# Minibinder design against a CRM domain-containing protein

The target is a CRM domain-containing protein from Methylococcaceae, possibly just one domain of it.

Target sequence: MTPQLKKALRAKAHALKPVIITGQAGLTEAVLAEIDNALNHHELIKVRLRNDDREQRQEMGRELCEQLKADLVQSLGQIVTLYRKNPERPKAAKPPARSRPAARKPSQRRREGTT

Starting binder sequence: MSEEEFIDLGLYLYEKYILPKRSDKGRRYEAYYVERDGRTYEFEFKANAKNPDDYYIIGQEIEQ

Predicted complex (target, then binder):
Amino acid sequence: MTPQLKKALRAKAHALKPVIITGQAGLTEAVLAEIDNALNHHELIKVRLRNDDREQRQEMGRELCEQLKADLVQSLGQIVTLYRKNPERPKAAKPPARSRPAARKPSQRRREGTT
Amino acid sequence: MSEEEFIDLGLYLYEKYILPKRSDKGRRYEAYYVERDGRTYEFEFKANAKNPDDYYIIGQEIEQ
């Protein structure tokens, strides 16, 4: 990845990008499959790693990049920003590959917290 | 909203609405929508009924 591309991606990552928040079991097979799917869909995503040990989080980020063939754009606190170009990525928004309760109405179950 | 607030909201929703129901029926895929400041955010939850630590949340802003 060129330095210019990396700088551009860090600037784009300042905006709110899709984020995957992991549980305490960490990078299970299910989590890795979802990160892979998210990279195919969005190319630039964030993953929140639930680990208070900075060195372990850095290792998890490195493993993500190795296993998913993704680039690490930045690591800030518990959040790593990953990038993987997908030349076949559709331009139009598409639902995720997995099934989801699409008919689940937006109960907005708790309202919006306004400020 | 800030990224920290966004992540905290996802975790709150999981803890309040997903985690208590997980042992019941394996409700693994649920989506919640939040509207704030004219923006719509989607949180999708995947939970493992057998291991409460094995879960993930997908949060994103959706258009419109």
């Amino acid at each position: 990845m060129t330095p210019q591309l990396k700088k551009a991606l860090r600037a784009k990552a300042h905006a709110l990008k899709p984020v995957i928040i992991t549980g305490q079991a960490g990078l299970t097979e299910a989590v890795l499959a979802e990160i892979d799917n998210a990279l195919n869909h969005h190319e630039l995503i964030k993953v929140r790693l639930r680990n208070d040990d900075r060195e372990q989080r850095q290792e998890m980020g490195r493993e993500l990049c190795e296993q998913l063939k993704a680039d690490l754009v930045q690591s800030l606190g518990q959040i790593v920003t990953l990038y993987r170009k997908n030349p076949e990525r559709p331009k139009a928004a598409k639902p995720p590959a997995r099934s989801r309760p699409a008919a689940r109405k937006p109960s907005q179950r708790r309202r919006e917290g306004t400020t | 909203m800030s990224e920290e607030e966004f992540i905290d909201l996802g975790l709150y929703l999981y803890e309040k609405y997903i985690l208590p129901k997980r042992s019941d029926k394996g409700r693994r895929y649920e989506a919640y929508y939040v509207e704030r400041d004219g923006r719509t955010y989607e949180f999708e939850f995947k939970a493992n009924a057998k291991n409460p630590d094995d879960y993930y949340i997908i949060g994103q802003e959706i258009e419109q």

All structures and effects on binding are computed estimates, and none has been tested experimentally.

## Step 1: Ile7 to Leu, Glu44 to Leu, Tyr55 to Trp

Per the model, these three changes move binding downward from the starting design. In the binder's first helix, Leu7 keeps Ile7's packing against target Val19, Ile21, Arg48 and Ile79. On strand 2, Leu44 gives up salt bridges to target Arg98 and Arg100 and merely rests against Arg98. On strand 3, Trp55 trades a hydrogen bond to target Arg50 for one to Gln24 and packs more widely, as the pose shifts. The lost polar contacts may matter, but no single change can be blamed.

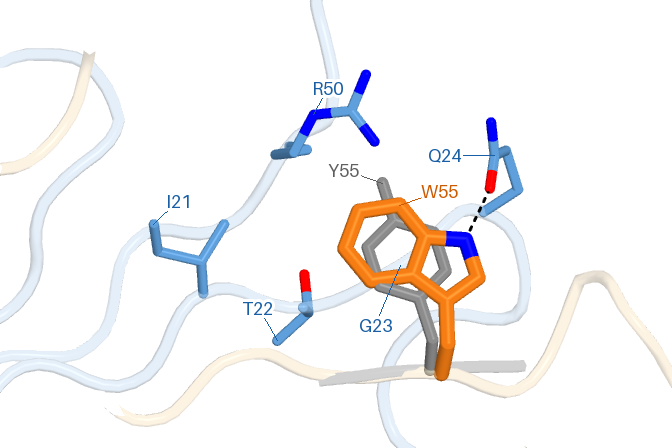
Tyr55 to Trp near target Gly23, Gln24 and Arg50, with the old side chain gray, the new one orange and target residues blue. Each close-up shows one of several predicted models, with close polar atoms joined by dashes; the description keeps to bonds found in a majority of the models.

## Step 2: Tyr55 to Ser

Predicted binding after Tyr55 to Ser is far worse than that of the current lead, still the starting design. Serine keeps the backbone hydrogen bond to target Gly23 but loses the ring's packing there and the hydrogen bond to Arg50. The pose shifts, and binder Leu11 meets Arg50. In this setting, the tyrosine side chain seems to provide support that the backbone cannot replace.

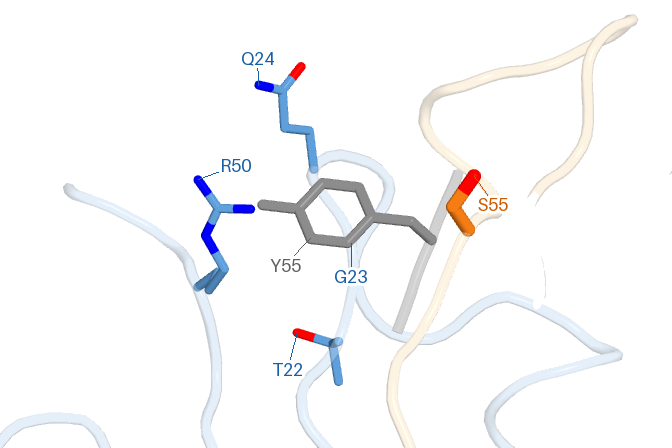
Tyr55 to Ser, with target Thr22, Gly23, Gln24 and Arg50.

## Step 3: Ile7 to Asp

Model output for Ile7 to Asp: severely impaired binding, with no reliable placement on the target. Ile7 lies against target Val19, Ile21, Ile79 and Arg48. Despite the nearby arginine, this patch is mostly hydrophobic, and burying a short carboxylate there is probably costly.

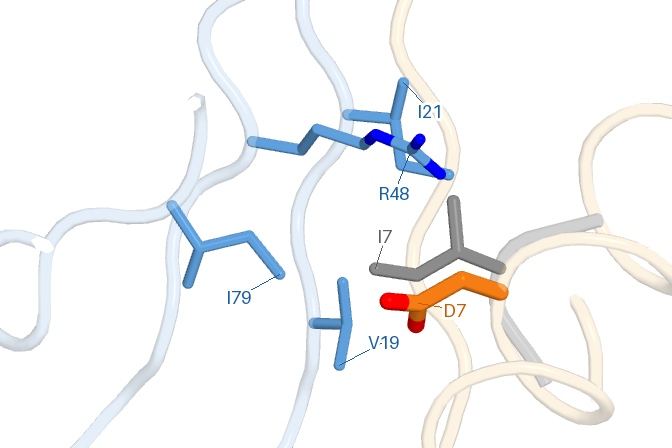
Ile7 to Asp, with target Val19, Ile21, Arg48 and Ile79.

## Step 4: Tyr55 to Gly

The Tyr55 to Gly variant shows greatly reduced predicted binding, and its position on the target is uncertain. Glycine removes the side chain that reaches target Gly23 and Arg50. It may also loosen the binder strand that pairs with the target's backbone.

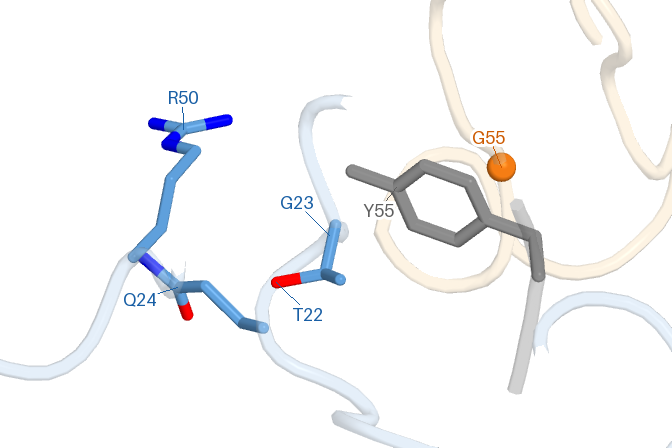
Tyr55 to Gly, with target Thr22, Gly23, Gln24 and Arg50.

## Step 5: Asp54 to Pro

As a variant of the current lead, Asp54 to Pro is expected to be a much weaker binder. Asp54, in the loop before strand 3, packs against target Thr28 and hydrogen-bonds to it. The variant yields no dependable complex. Proline lacks the carboxylate and could distort the backbone between binder Asp53 and Tyr55, both of which bond to the target's main chain.

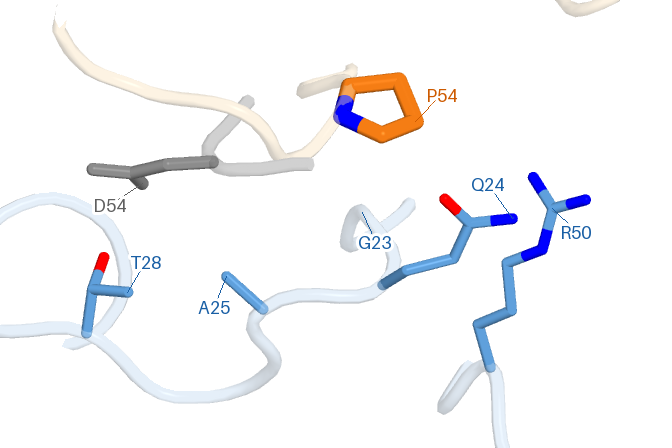
Asp54 to Pro, laid onto the earlier design's pose, with target Gly23, Gln24, Ala25, Thr28 and Arg50.

## Step 6: Ile7 to Phe, Glu35 to Asn

With this pair, modeled binding falls below that of the current lead. Phe7 touches the same target residues as Ile7, while binder position 35, on strand 1, goes from grazing target Gln108 to grazing Arg104. The shifted pose adds contacts, including a salt bridge from binder Asp8 to target Arg48. The ring may fit less comfortably than isoleucine, but the contacts do not explain the decline.

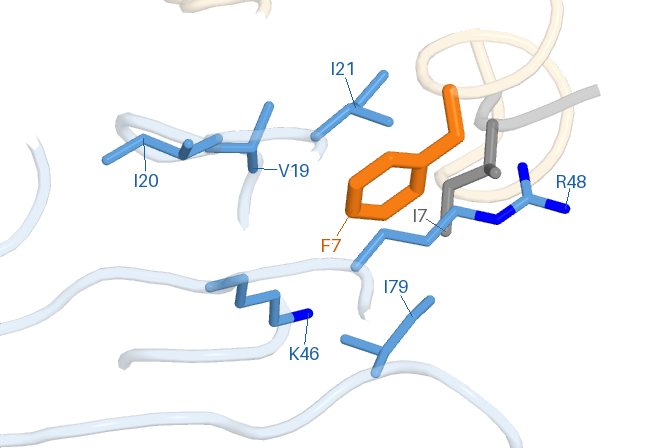
Ile7 to Phe, with target Val19, Ile21, Arg48 and Ile79 among the residues drawn.

## Step 7: Glu3 to Tyr, Ile7 to Leu

Computed binding after these two helix changes is far worse than that of the current lead. Glu3 forms a salt bridge with target Lys46 and packs against Ile79, whereas Tyr3 only leans on the lysine. Leu7 again retains Ile7's partners. Losing the charge pair is a plausible cause, although neither change is tested alone.

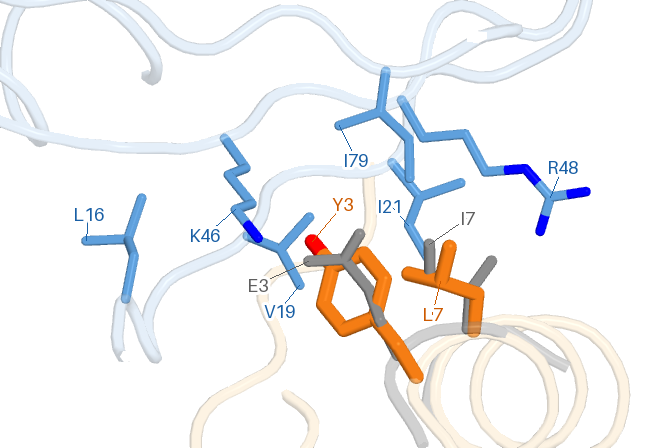
Glu3 to Tyr and Ile7 to Leu, with target Val19, Ile21, Lys46, Arg48 and Ile79 among the residues drawn.

## Step 8: Glu30 to Gln, Asp54 to Glu, Ile57 to Thr

The prediction for this trio is heavily impaired binding, with no trustworthy pose. Binder Glu30, on strand 1, only brushes target Arg104, so the other changes look more consequential. Glu54 lengthens the side chain that bonds to target Thr28. Thr57 puts a smaller, polar group on strand 3, where isoleucine packs against target Ile21. Their effects cannot be separated.

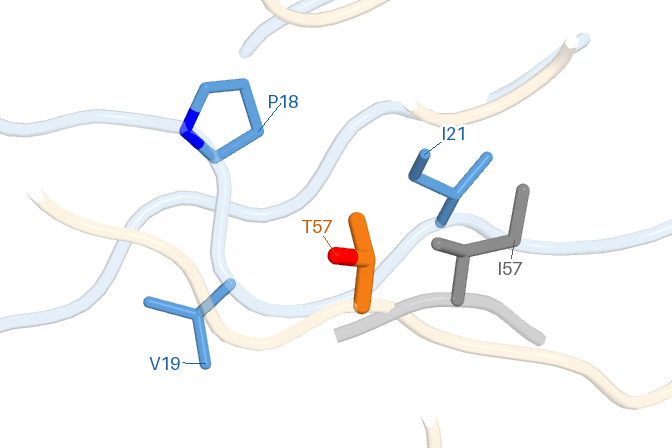
Ile57 to Thr, with target Pro18, Val19 and Ile21.

## Step 9: Arg36 to Ser, Asp53 to Met, Ile57 to Leu

This variant shows sharply reduced predicted binding, and the model cannot place it with confidence. Binder Arg36, on strand 1, has no consistent target partner. Asp53 packs against target Gln24 and Ala25 and bonds to their backbone, so methionine might disturb that loop's geometry. Leu57 stays hydrophobic but lacks the beta branching that suits a strand, and may meet target Ile21 differently. Any of the three could contribute.

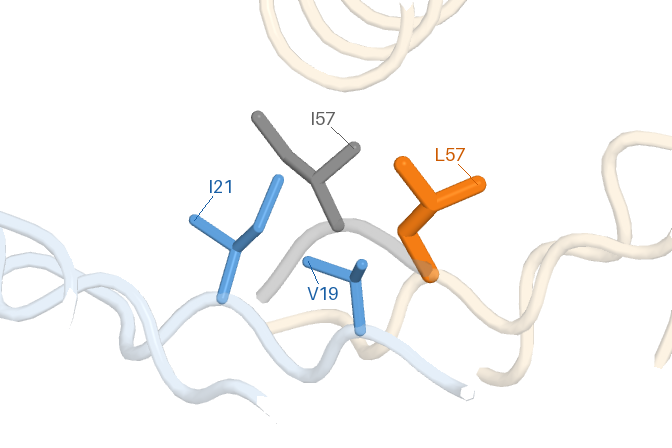
Ile57 to Leu, with target Val19 and Ile21.

## Step 10: Glu44 to Pro

Glu44 to Pro is predicted to make a far weaker binder than the current lead. No convincing complex emerges. Proline cannot form the salt bridges to target Arg98 and Arg100, and having no backbone NH, it may also disrupt the binder's own sheet at strand 2.

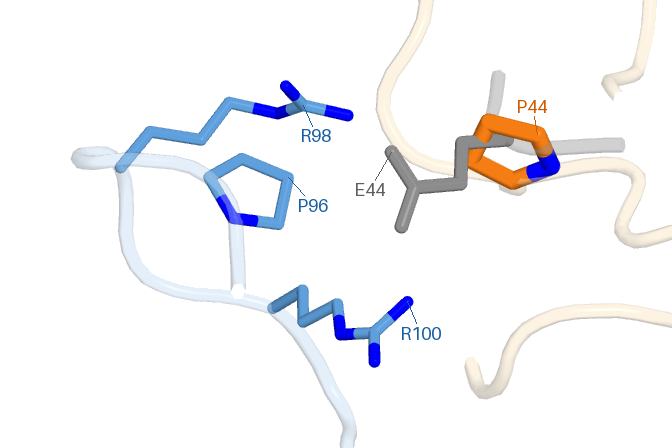
Glu44 to Pro, laid onto the earlier design's pose, with target Pro96, Arg98 and Arg100.

## Step 11: Tyr56 to Val

Per the model, Tyr56 to Val moves binding upward, and the variant becomes the current lead. On strand 3, Tyr56 packs against the target helix at Ala30, Val31 and Glu34, and hydrogen-bonds to Glu34. Valine keeps only the packing with Val31 and Glu34. The pose shifts, with binder Lys46 forming a salt bridge to target Glu34 and binder Tyr33 bonding to the backbone of target Ala97. A compact, strand-favoring side chain may let the binder settle better against this helix.

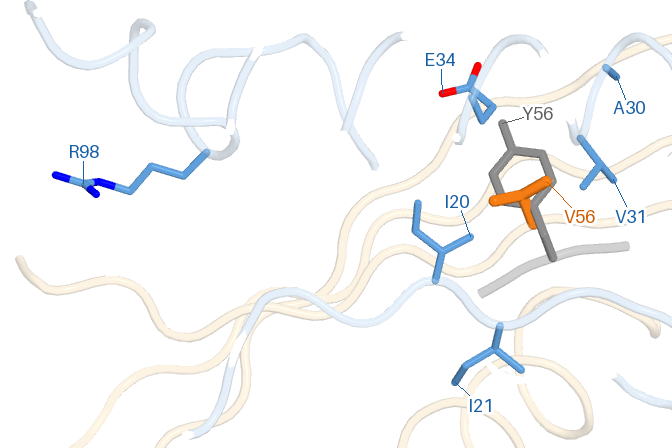
Tyr56 to Val, with target Ala30, Val31 and Glu34 among the residues drawn.

## Step 12: Tyr12 to Asp, Gly59 to Tyr

Expected binding after these changes is worse than that of the current lead, so neither is kept. Binder position 12, in the first helix, has no steady target contact either way. On strand 3, Tyr59 preserves glycine's backbone bond to target Val19 and adds packing against Val19 and Ile21. However, the pose shifts: binder Phe6 leaves target Leu16 and Val19, and binder Ile7 leaves Ile79. The new ring may crowd the helix off this patch.

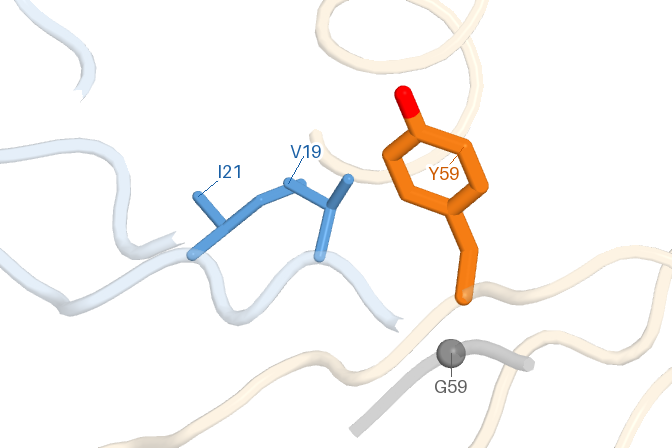
Gly59 to Tyr, with target Val19 and Ile21.

## Step 13: Phe6 to Leu, Glu44 to Asp

Model output for this pair: improved binding, so both changes join Val56 in the current lead. In the helix, Leu6 covers target Leu16 and Val19 as phenylalanine does, with less bulk. Binder Glu44 by now only grazes target Ala97, whereas Asp44 forms a salt bridge with Arg100. As the pose adjusts, binder Tyr32 reaches target Pro106 and binder Tyr33 loses its bond to Ala97. The gain could come from the helix's fit, the charge pair or both.

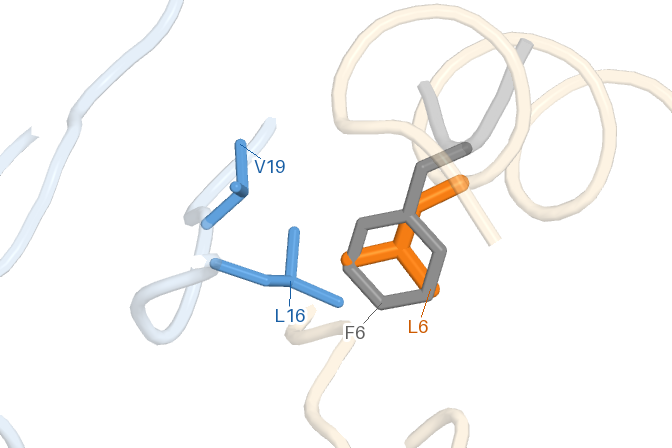
Phe6 to Leu, with target Leu16 and Val19.

## Step 14: Met1 to Ile, Tyr29 to Ser, Tyr33 to Trp

This variant shows reduced predicted binding and is set aside. The binder's first residue skims target Leu16 in either form. On strand 1, Ser29 loses tyrosine's packing against target Arg100. Trp33 gives up a hydrogen bond to Arg100 and packing against Ala103 and Arg104, touching Pro101 instead. A looser hold on the target's arginine-rich tail may account for the drop.

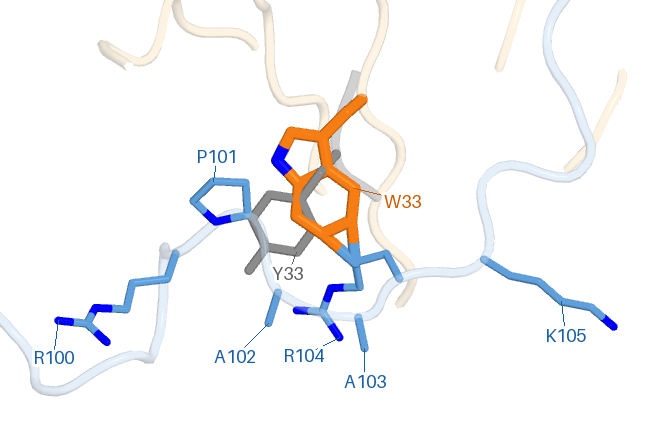
Tyr33 to Trp, with target residues Arg100 through Lys105.

## Step 15: Val34 to Ile, Glu35 to Trp

With these two strand 1 changes, the variant is predicted to bind about as well as the current lead, which stays in place. Binder Val34 brushes target Gln108, and Ile34 brushes Arg104, Lys105 and Pro106. Trp35 loses glutamate's salt bridge to target Lys105 and finds no steady partner. Binder Ile7 also slips off target Arg48. The level outcome suggests that this salt bridge to the tail is dispensable.

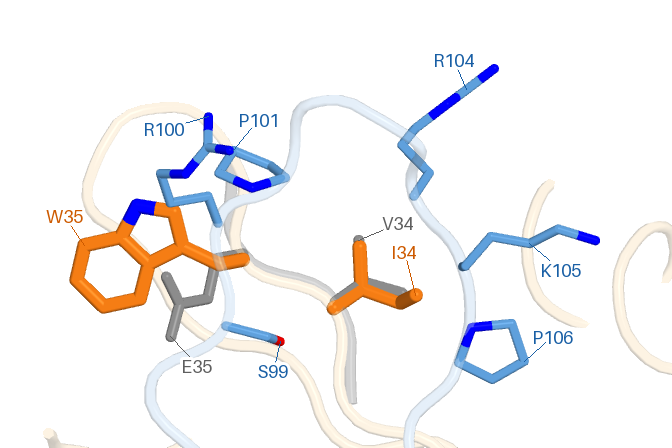
Val34 to Ile and Glu35 to Trp, with the old binder laid onto the new pose and target Arg104, Lys105 and Pro106 among the residues drawn.

## Step 16: Ala31 to Thr, Lys46 to Met, Tyr55 to Ser

Modeled binding rises with these three changes, and all are carried forward. On strand 1, Thr31 loses alanine's faint contact with target Ala103 and Arg104. On strand 2, Met46 gives up the salt bridge to target Glu34 and barely reaches Ala30. Ser55 keeps the backbone bond to target Gly23 but sheds packing against Thr22 and Gly23. In the shifted pose, binder Arg27 meets target Ala30, while binder Leu6 leaves target Val19 and binder Tyr32 leaves Pro106.

These contacts, mostly losses, do not explain the gain. Ser55 alone is strongly unfavorable in step 2, so its effect appears to depend on context. Here the tyrosine it replaces already lacks the hydrogen bond to target Arg50, and there may be less to lose.

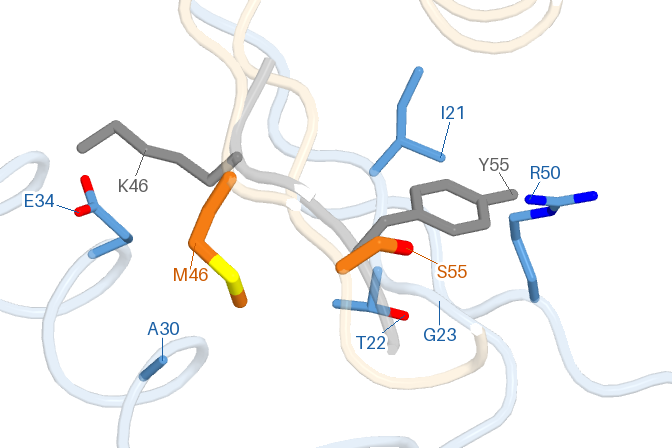
Tyr55 to Ser and Lys46 to Met, with target Thr22, Gly23, Ala30, Glu34 and Arg50 among the residues drawn.

## The final design

The step 16 variant is the best overall, with a confidently modeled interface and far better predicted binding than the start. It carries Phe6 to Leu, Ala31 to Thr, Glu44 to Asp, Lys46 to Met, Tyr55 to Ser and Tyr56 to Val.

Final binder sequence: MSEEELIDLGLYLYEKYILPKRSDKGRRYETYYVERDGRTYEFDFMANAKNPDDSVIIGQEIEQ

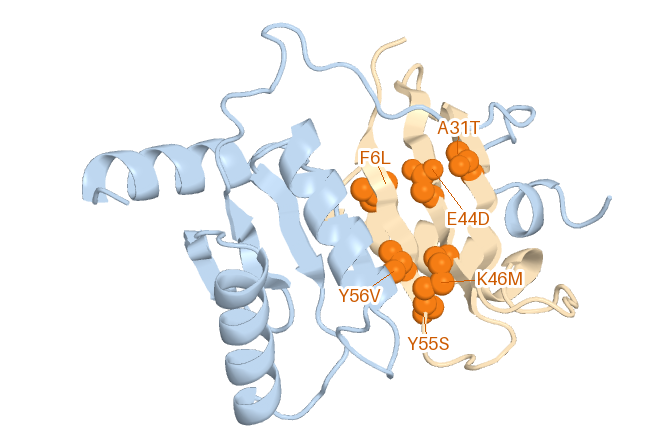
The whole final complex, with the target pale blue, the binder pale orange and side chains that differ from the start as orange spheres.

## What this target wants

The predictions favor backbone pairing from binder positions 53, 55, 57 and 59 to the target stretch from Val19 to Ala25. Along it, they favor Asp54 bonding to target Thr28, a compact valine at 56 against target Val31 and Glu34, and isoleucines at 57 and 58 against target Ile21 and Ile20. Asp53 and Gly59 look worth keeping, though each is only tested in company. Position 55 depends on context, with tyrosine preferred at the start and serine accommodated in the final design.

On the binder's helix, the predictions favor medium-sized hydrophobic side chains: Leu6 against target Leu16, Ile7 against Val19, Ile21 and Arg48, and Leu11 against Ile21 and Arg50. An acid at binder position 3 complements target Lys46. Contacts with the target's basic tail vary from pose to pose and look less dependable.

The predictions argue against an acid at binder position 7, proline at 44 or 54, glycine at 55 and, more tentatively, aromatic rings at 3, 7 or 59. Extra contacts alone are a poor guide to predicted binding on this surface.